# Substitutions in a minibinder against a BrnT family toxin

The binder covered a broad surface of a BrnT family toxin from the Microgenomates group: two exposed strand edges, hydrophobic side chains on the sheet and a neighboring helix, and a rim of arginines. All structures were modelled, and all binding effects were predicted from those models rather than measured.

Target sequence: MVDDIVVDVLIVESDRPEHIAKHKITIDEVIQVIENDYVYIEGRGKRWLLIGKTKKGRFLTVIIGERREKNTYGLITSRPARRDERAFYKEFTIKVGGEENDQDKKN

Starting binder, 75 residues: QYERYRVRRRERAKGAAEILREAKSPARAERIFAIAVAILAVFEKELEELGEEELEELLERFHELMMRILAARLQ

Co-folded model of the target and the binder:
Amino acid sequence: MVDDIVVDVLIVESDRPEHIAKHKITIDEVIQVIENDYVYIEGRGKRWLLIGKTKKGRFLTVIIGERREKNTYGLITSRPARRDERAFYKEFTIKVGGEENDQDKKN
Amino acid sequence: QYERYRVRRRERAKGAAEILREAKSPARAERIFAIAVAILAVFEKELEELGEEELEELLERFHELMMRILAARLQ
């Protein structure tokens, strides 16, 4: 099983901006996440969970669903990333060896 | 009604499977796997809740439609 995703188009239904605004998240922030580095996990029903950062460094989780058109996904929701989701993102982008502070020469 | 956003891809998008394959030690792979499983478990529960919300919204729209049909027939 290969969890593989390419997002070329995001479809945003008219009720989605207000839905995510309850978490103080804008569509612009969602687009920033998808256009930057992110990690992802495939869920049931061709739904995908993405974890990434906005330009200002805010960690967001973005949930999207596959559409029939190739490489096209619809926005389901977005929320602030949970602590375990932020940890998973950092495993992707941070040095192996755990959460040591700024002592780079320790290795 | 919907909006379409063209999104620019980034090379650094990585899935959980790729991250696990890149782990160079069994201990690191086990830790990454445990975190991914925990995230997936919460995600699956979220998807169930979203499905319930979608069903509720569908039923509400159906109810509203039925009430409008009934009102029109009473004229």

The binder's first strand paired with the target around L10 and V12, and its second with target Y38 and Y40. Its second helix ran across target F88 and I41 toward target R44, R47 and R79. Each candidate was made from, and compared with, the best design so far, called the parent. All substitutions were in the binder, and target residues are labelled as such.

## 1. Y2→S + E18→D

Y2, in the first strand, lay against target I11 and E13, while E18, in the first helix, grazed target D3. Predicted affinity for the variant stayed about the same, and the parent was kept. S2 retained only the contact with target E13, and D18 had no steady partner. Neither original side chain appeared essential.

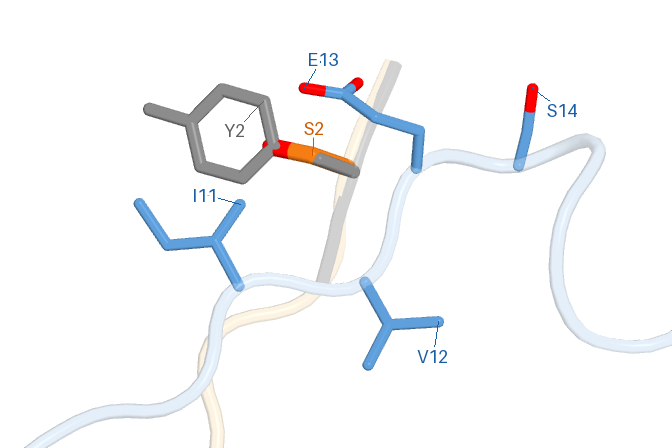
Y2→S near target I11, V12, E13 and S14, with the old side chain gray, the new one orange and target residues blue. Here and below, any dashes link polar atoms that lie close in one sampled model; some don't hold up in repeat predictions, and the text doesn't count them.

## 2. E44→L

E44, in the second helix, formed a salt bridge with target R44 and a hydrogen bond to its backbone. My read of the prediction was probably no real difference, so the parent stood. L44 only brushed that arginine. Exposed polar contacts compete with water, which may explain why losing these cost so little.

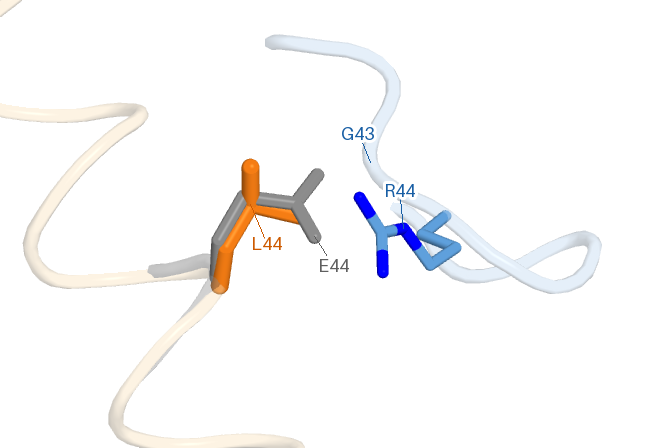
E44→L beside target G43 and R44.

## 3. L47→F

L47, late in the second helix, rested on target G43, R44 and R47. Modelled against the target, the variant showed essentially no change in affinity and was set aside. The ring settled instead on target I63, I76 and T77, apparently exchanging one patch of packing for another of similar value.

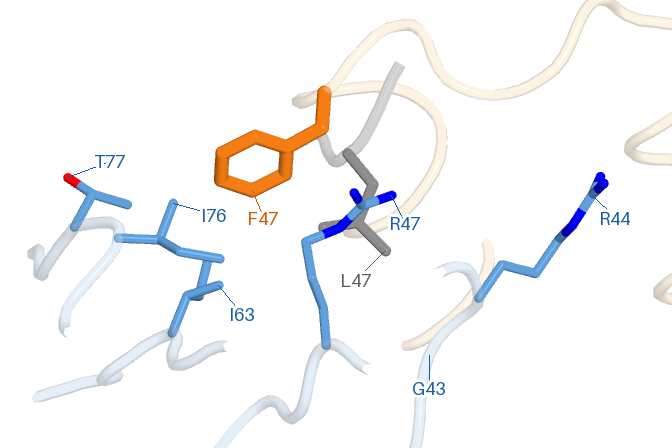
L47→F among target G43, R44, R47, I63, I76 and T77.

## 4. E18→D

E18, with its marginal contact to target D3, was now shortened on its own. The substitution was predicted to be neutral for binding and was not kept. D18 sat near the like charge of target D4, presumably too peripheral for repulsion to matter.

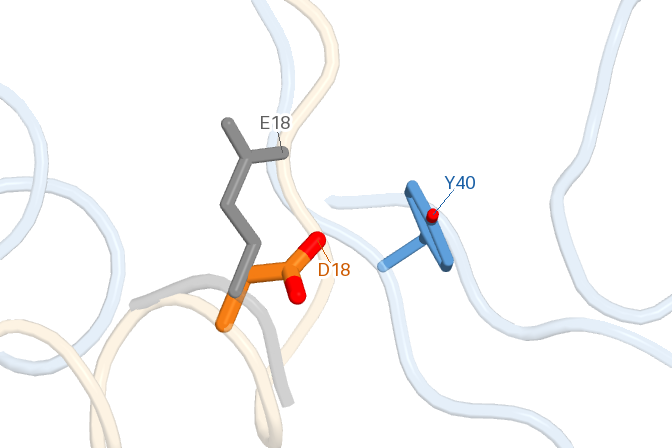
E18→D shown with target Y40.

## 5. R12→H

R12, in the loop before the second strand, leaned on target D37. The computed effect on binding was neutral, leaving the parent unchanged. H12 kept that contact and made backbone hydrogen bonds with target D37 and Y38. Such bonds need no particular side chain, so histidine probably offered nothing special.

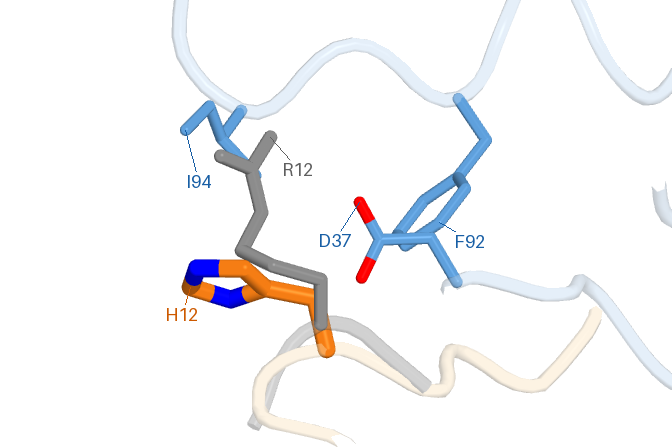
R12→H with target D37, F92 and I94.

## 6. L40→K

L40, midway along the second helix, made only glancing contact with target I41, E42 and G43. Predicted affinity for the variant went up sharply, and it became the parent. K40 packed against target I41 and hydrogen-bonded to the backbone of target E42, while A16 also gained contact with target I41. Lysine likely suited this strand edge because its carbon chain could cover a hydrophobic side chain while its amine reached a backbone carbonyl.

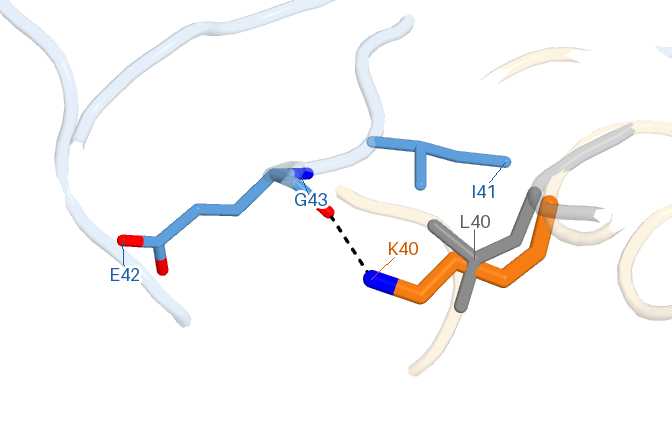
L40→K beside target I41, E42 and G43.

## 7. E46→V

E46, in the second helix, formed a salt bridge with target R79. I read the prediction as a probable large loss in affinity, and the parent was retained. V46 scarcely reached target I63. The substitution seemingly gave up a valuable charge pair for almost no packing, and valine also tends to sit poorly in helices.

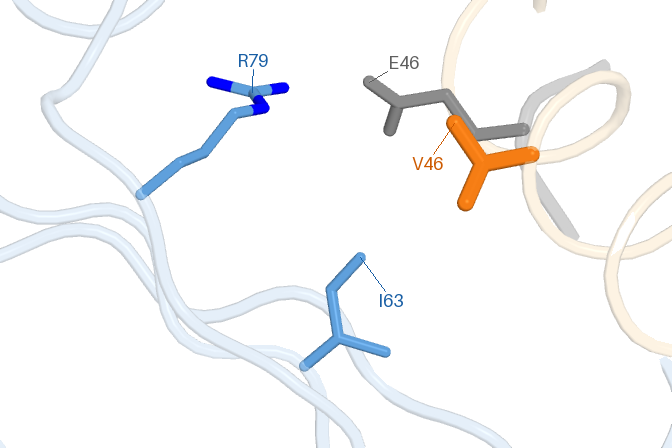
E46→V near target I63 and R79.

## 8. L47→E

This candidate replaced the leucine lying against target G43, R44 and R47 with an acid. Assessed against the target, it showed a large loss in predicted affinity and was dropped. E47 kept all those neighbors and added a hydrogen bond to the backbone of target R44, so its own contacts did not explain the loss. Partly burying a carboxylate may have been costly even among arginines, and A16, I35 and E44 also lost some packing.

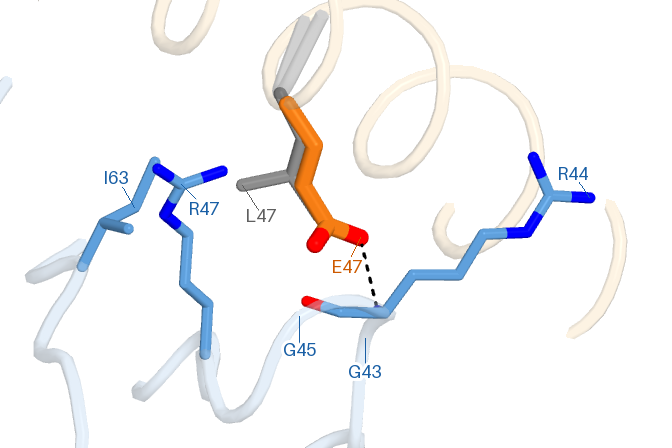
L47→E among target G43, R44, G45, R47 and I63.

## 9. I19→V + K40→L

I19, in the first helix, touched target V39, F88 and F92, while K40 engaged target I41 and the backbone of target E42. The pair was predicted to be strongly unfavorable for binding and was discarded. V19 no longer reached target V39, and L40 returned to glancing contacts without the hydrogen bond. Undoing candidate 6 could account for the drop, leaving the contribution of I19→V unresolved.

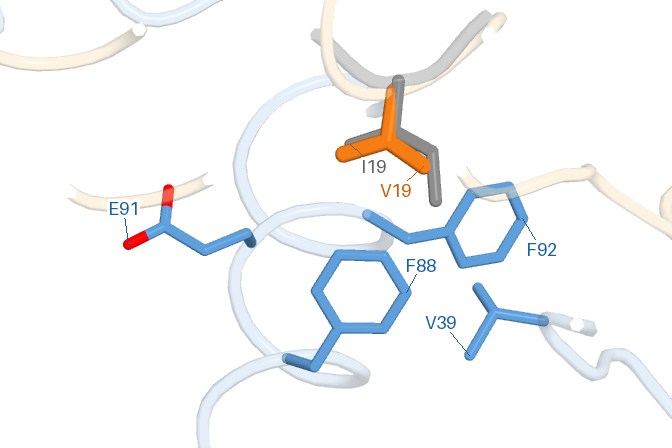
I19→V with target V39, F88, E91 and F92.

## 10. R28→K

R28, early in the second helix, formed a salt bridge with target E91 and lay against target I94. The modelled effect on binding was neutral, and the parent stayed. K28 only skimmed target E91, suggesting that this bridge contributed little.

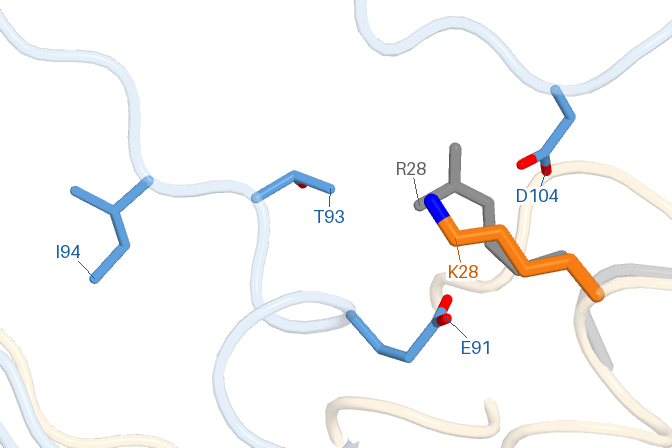
R28→K with target E91, T93, I94 and D104.

## 11. F43→I

F43, in the second helix, nestled against target G43, W48, L49 and I63. Predicted affinity for the variant fell steeply, and it was rejected. No reliable binding arrangement emerged, so the contacts of I43 could not be read. A shorter, branched side chain probably could not replace the broad ring as an anchor on the sheet.

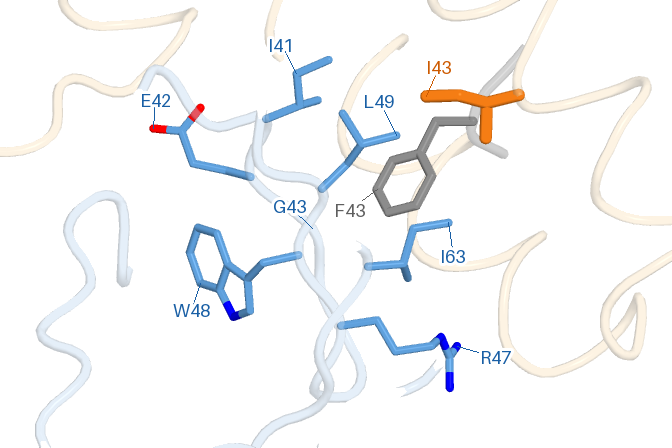
F43→I among target I41, E42, G43, R47, W48, L49 and I63.

## 12. L47→K

Here the leucine on target G43, R44 and R47 gave way to a basic residue. My read of the model was probably a loss in affinity, so leucine stayed. K47 packed only on target R47, placing like charges together. Alongside the glutamate and phenylalanine results, this suggested a preference for a hydrophobic side chain over either charge.

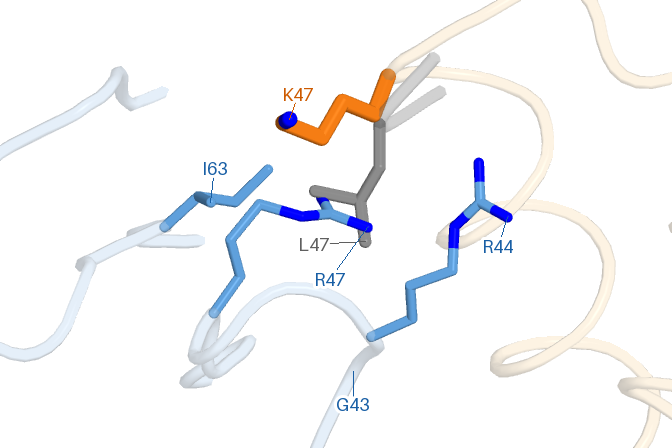
L47→K near target G43, R44, R47 and I63.

## 13. R28→Q

Glutamine replaced the arginine that paired with target E91 and touched target I94. The substitution was computed to be neutral for binding in this parent and was not carried forward. Q28 hydrogen-bonded to target E91, apparently an adequate stand-in for the salt bridge.

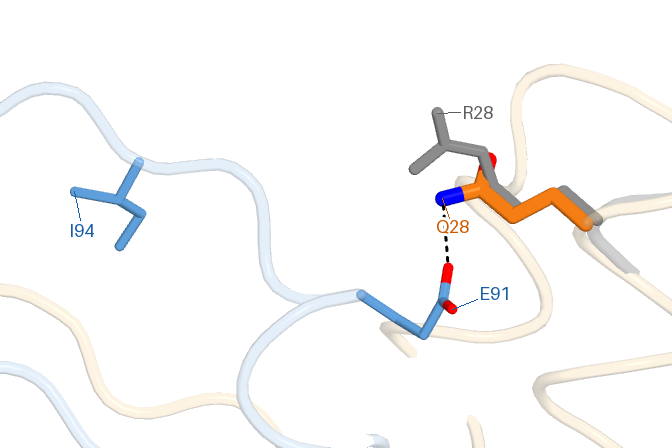
R28→Q beside target E91 and I94.

## 14. E48→Y

E48, late in the second helix, lightly touched target R44. The predicted effect on binding was detrimental, and the parent was kept. Y48 lay against target R44 and hydrogen-bonded to the backbone of target R44 and G45. However, L47 lost its packing on that arginine and I35 lost target D84, so the bulky ring may have displaced more useful contacts.

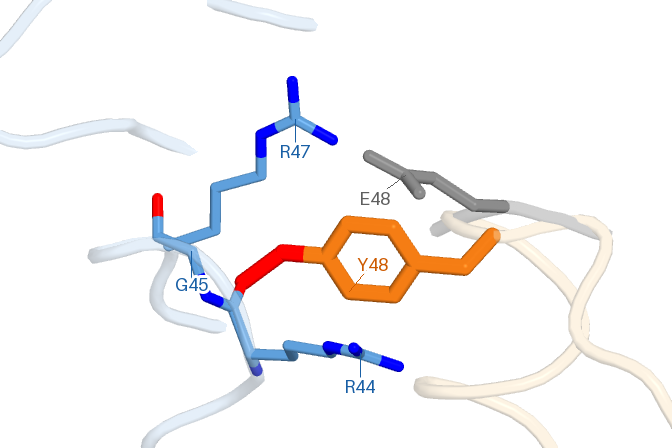
E48→Y near target R44, G45 and R47.

## 15. E44→L + L58→E

E44 contacted target G43 and R44, hydrogen-bonding to the latter's backbone, and L58, in the third helix, rested on the same arginine. Predicted affinity for the variant went up, and it became the parent. L44 packed against target G43, E58 grazed target E42 and G43, and R12 gained a salt bridge with target D37. The local contacts offered no clear explanation. E44→L had been neutral in an earlier parent, but L58→E was not tested alone, so the gain belonged to the pair.

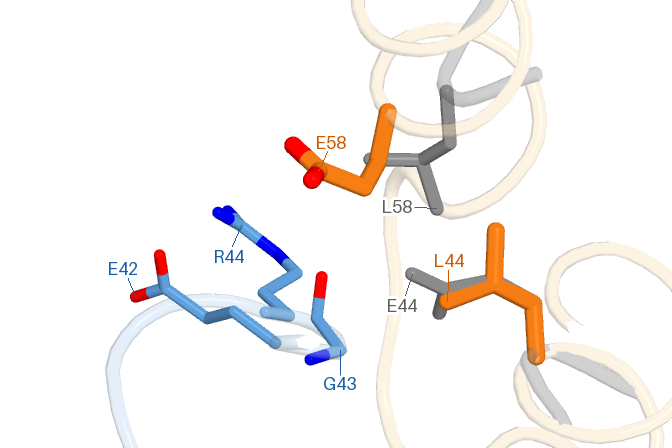
E44→L + L58→E around target E42, G43 and R44.

## 16. Y2→F

Y2 still lay against target I11 and E13. I read the prediction as probably no real difference, and tyrosine was retained. F2 kept both contacts, implying that the hydroxyl added little.

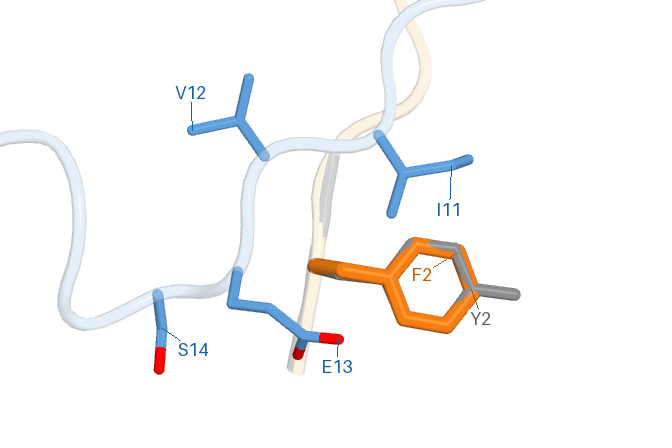
Y2→F beside target I11, V12, E13 and S14.

## 17. E52→V

E52, in the loop after the second helix, was just within reach of target R44 and R47. Modelled against the target, the variant showed no appreciable change in affinity and was set aside. V52 rested on target R44, but this added packing at the rim seemed to count for little.

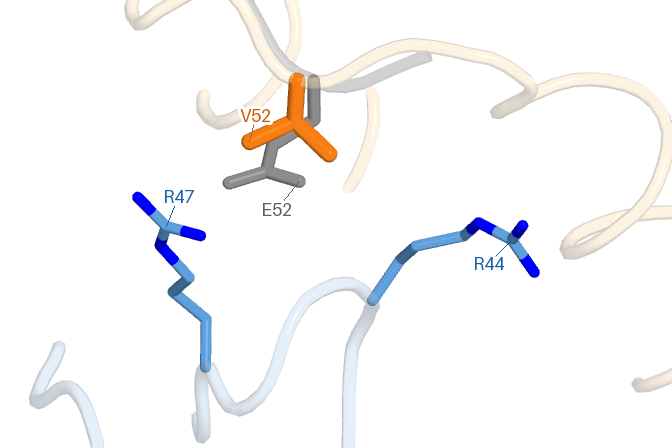
E52→V near target R44 and R47.

## 18. R28→Q

This substitution was repeated in the parent carrying L44 and E58, where R28 still paired with target E91 and touched target I94. It was predicted to be favorable for binding, and the candidate became the parent. Q28 made the same hydrogen bond to target E91 as in candidate 13, so its contacts did not explain the different outcome. Either the changed background or variation between predictions could have been responsible.

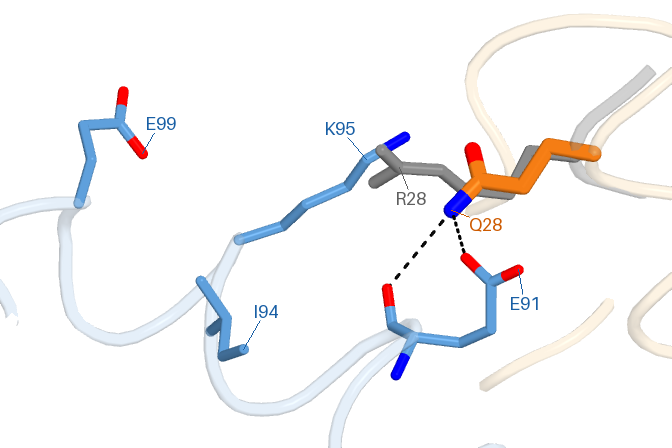
R28→Q with target E91, I94, K95 and E99.

## 19. L50→E

L50, at the end of the second helix, brushed target R47 and I76. The computed effect on binding was detrimental, and leucine was kept. E50 found no lasting partner on the target. Even light hydrophobic cover may have helped here, or leucine may have supported the binder's own fold.

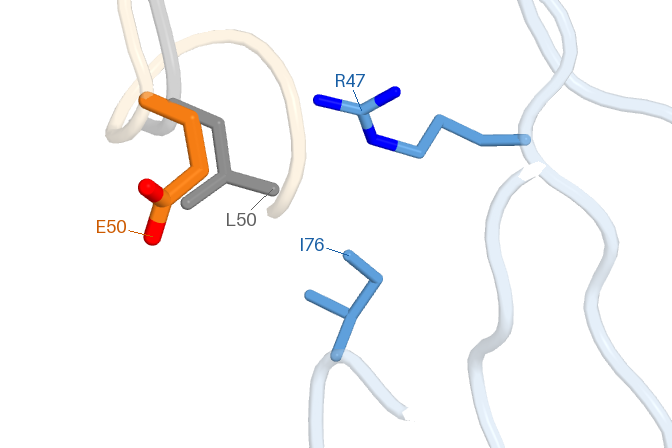
L50→E near target R47 and I76.

## The resulting design

Candidate 18 was the best overall. It carried R28→Q + L40→K + E44→L + L58→E and was predicted to bind far better than the start, with a confidently modelled interface.

Final sequence: QYERYRVRRRERAKGAAEILREAKSPAQAERIFAIAVAIKAVFLKELEELGEEELEEELERFHELMMRILAARLQ

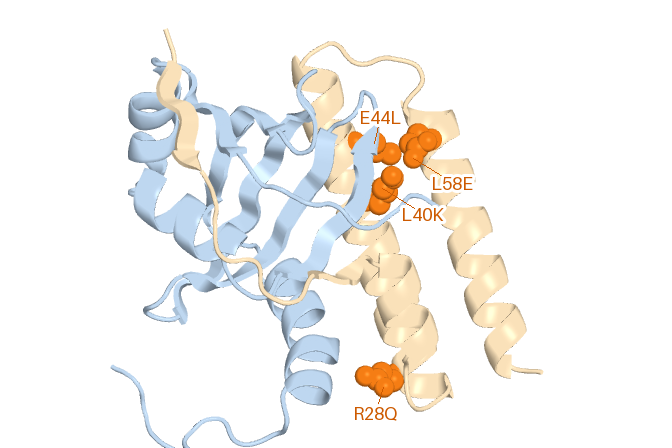
The whole final complex, with the target pale blue, the binder pale orange and side chains that differ from the start as orange spheres.

## What this target wants from a binder

The predictions favored a binder that paired its backbone with both strand edges and covered target F88 with hydrophobic residues such as I19, I35 and I39, although these features were not tested individually. The clearest preferences lay along the binder's second helix. Position 40 did best with lysine reaching the backbone of target E42, position 43 with an aromatic ring against target L49 and I63, and position 46 with an acid facing target R79. Position 47 suited a hydrophobic residue, either leucine or phenylalanine.

The models also favored L44 and E58 together, and Q28 in that background. Binder positions 2, 12, 18 and 52 tolerated the substitutions tried.

The predictions argued against leucine at binder position 40, shrinking F43, removing the charge of E46, placing either charge at 47 or an acid at 50, and introducing tyrosine at 48. An added hydrogen bond did not ensure a predicted gain, particularly where existing packing was lost with it.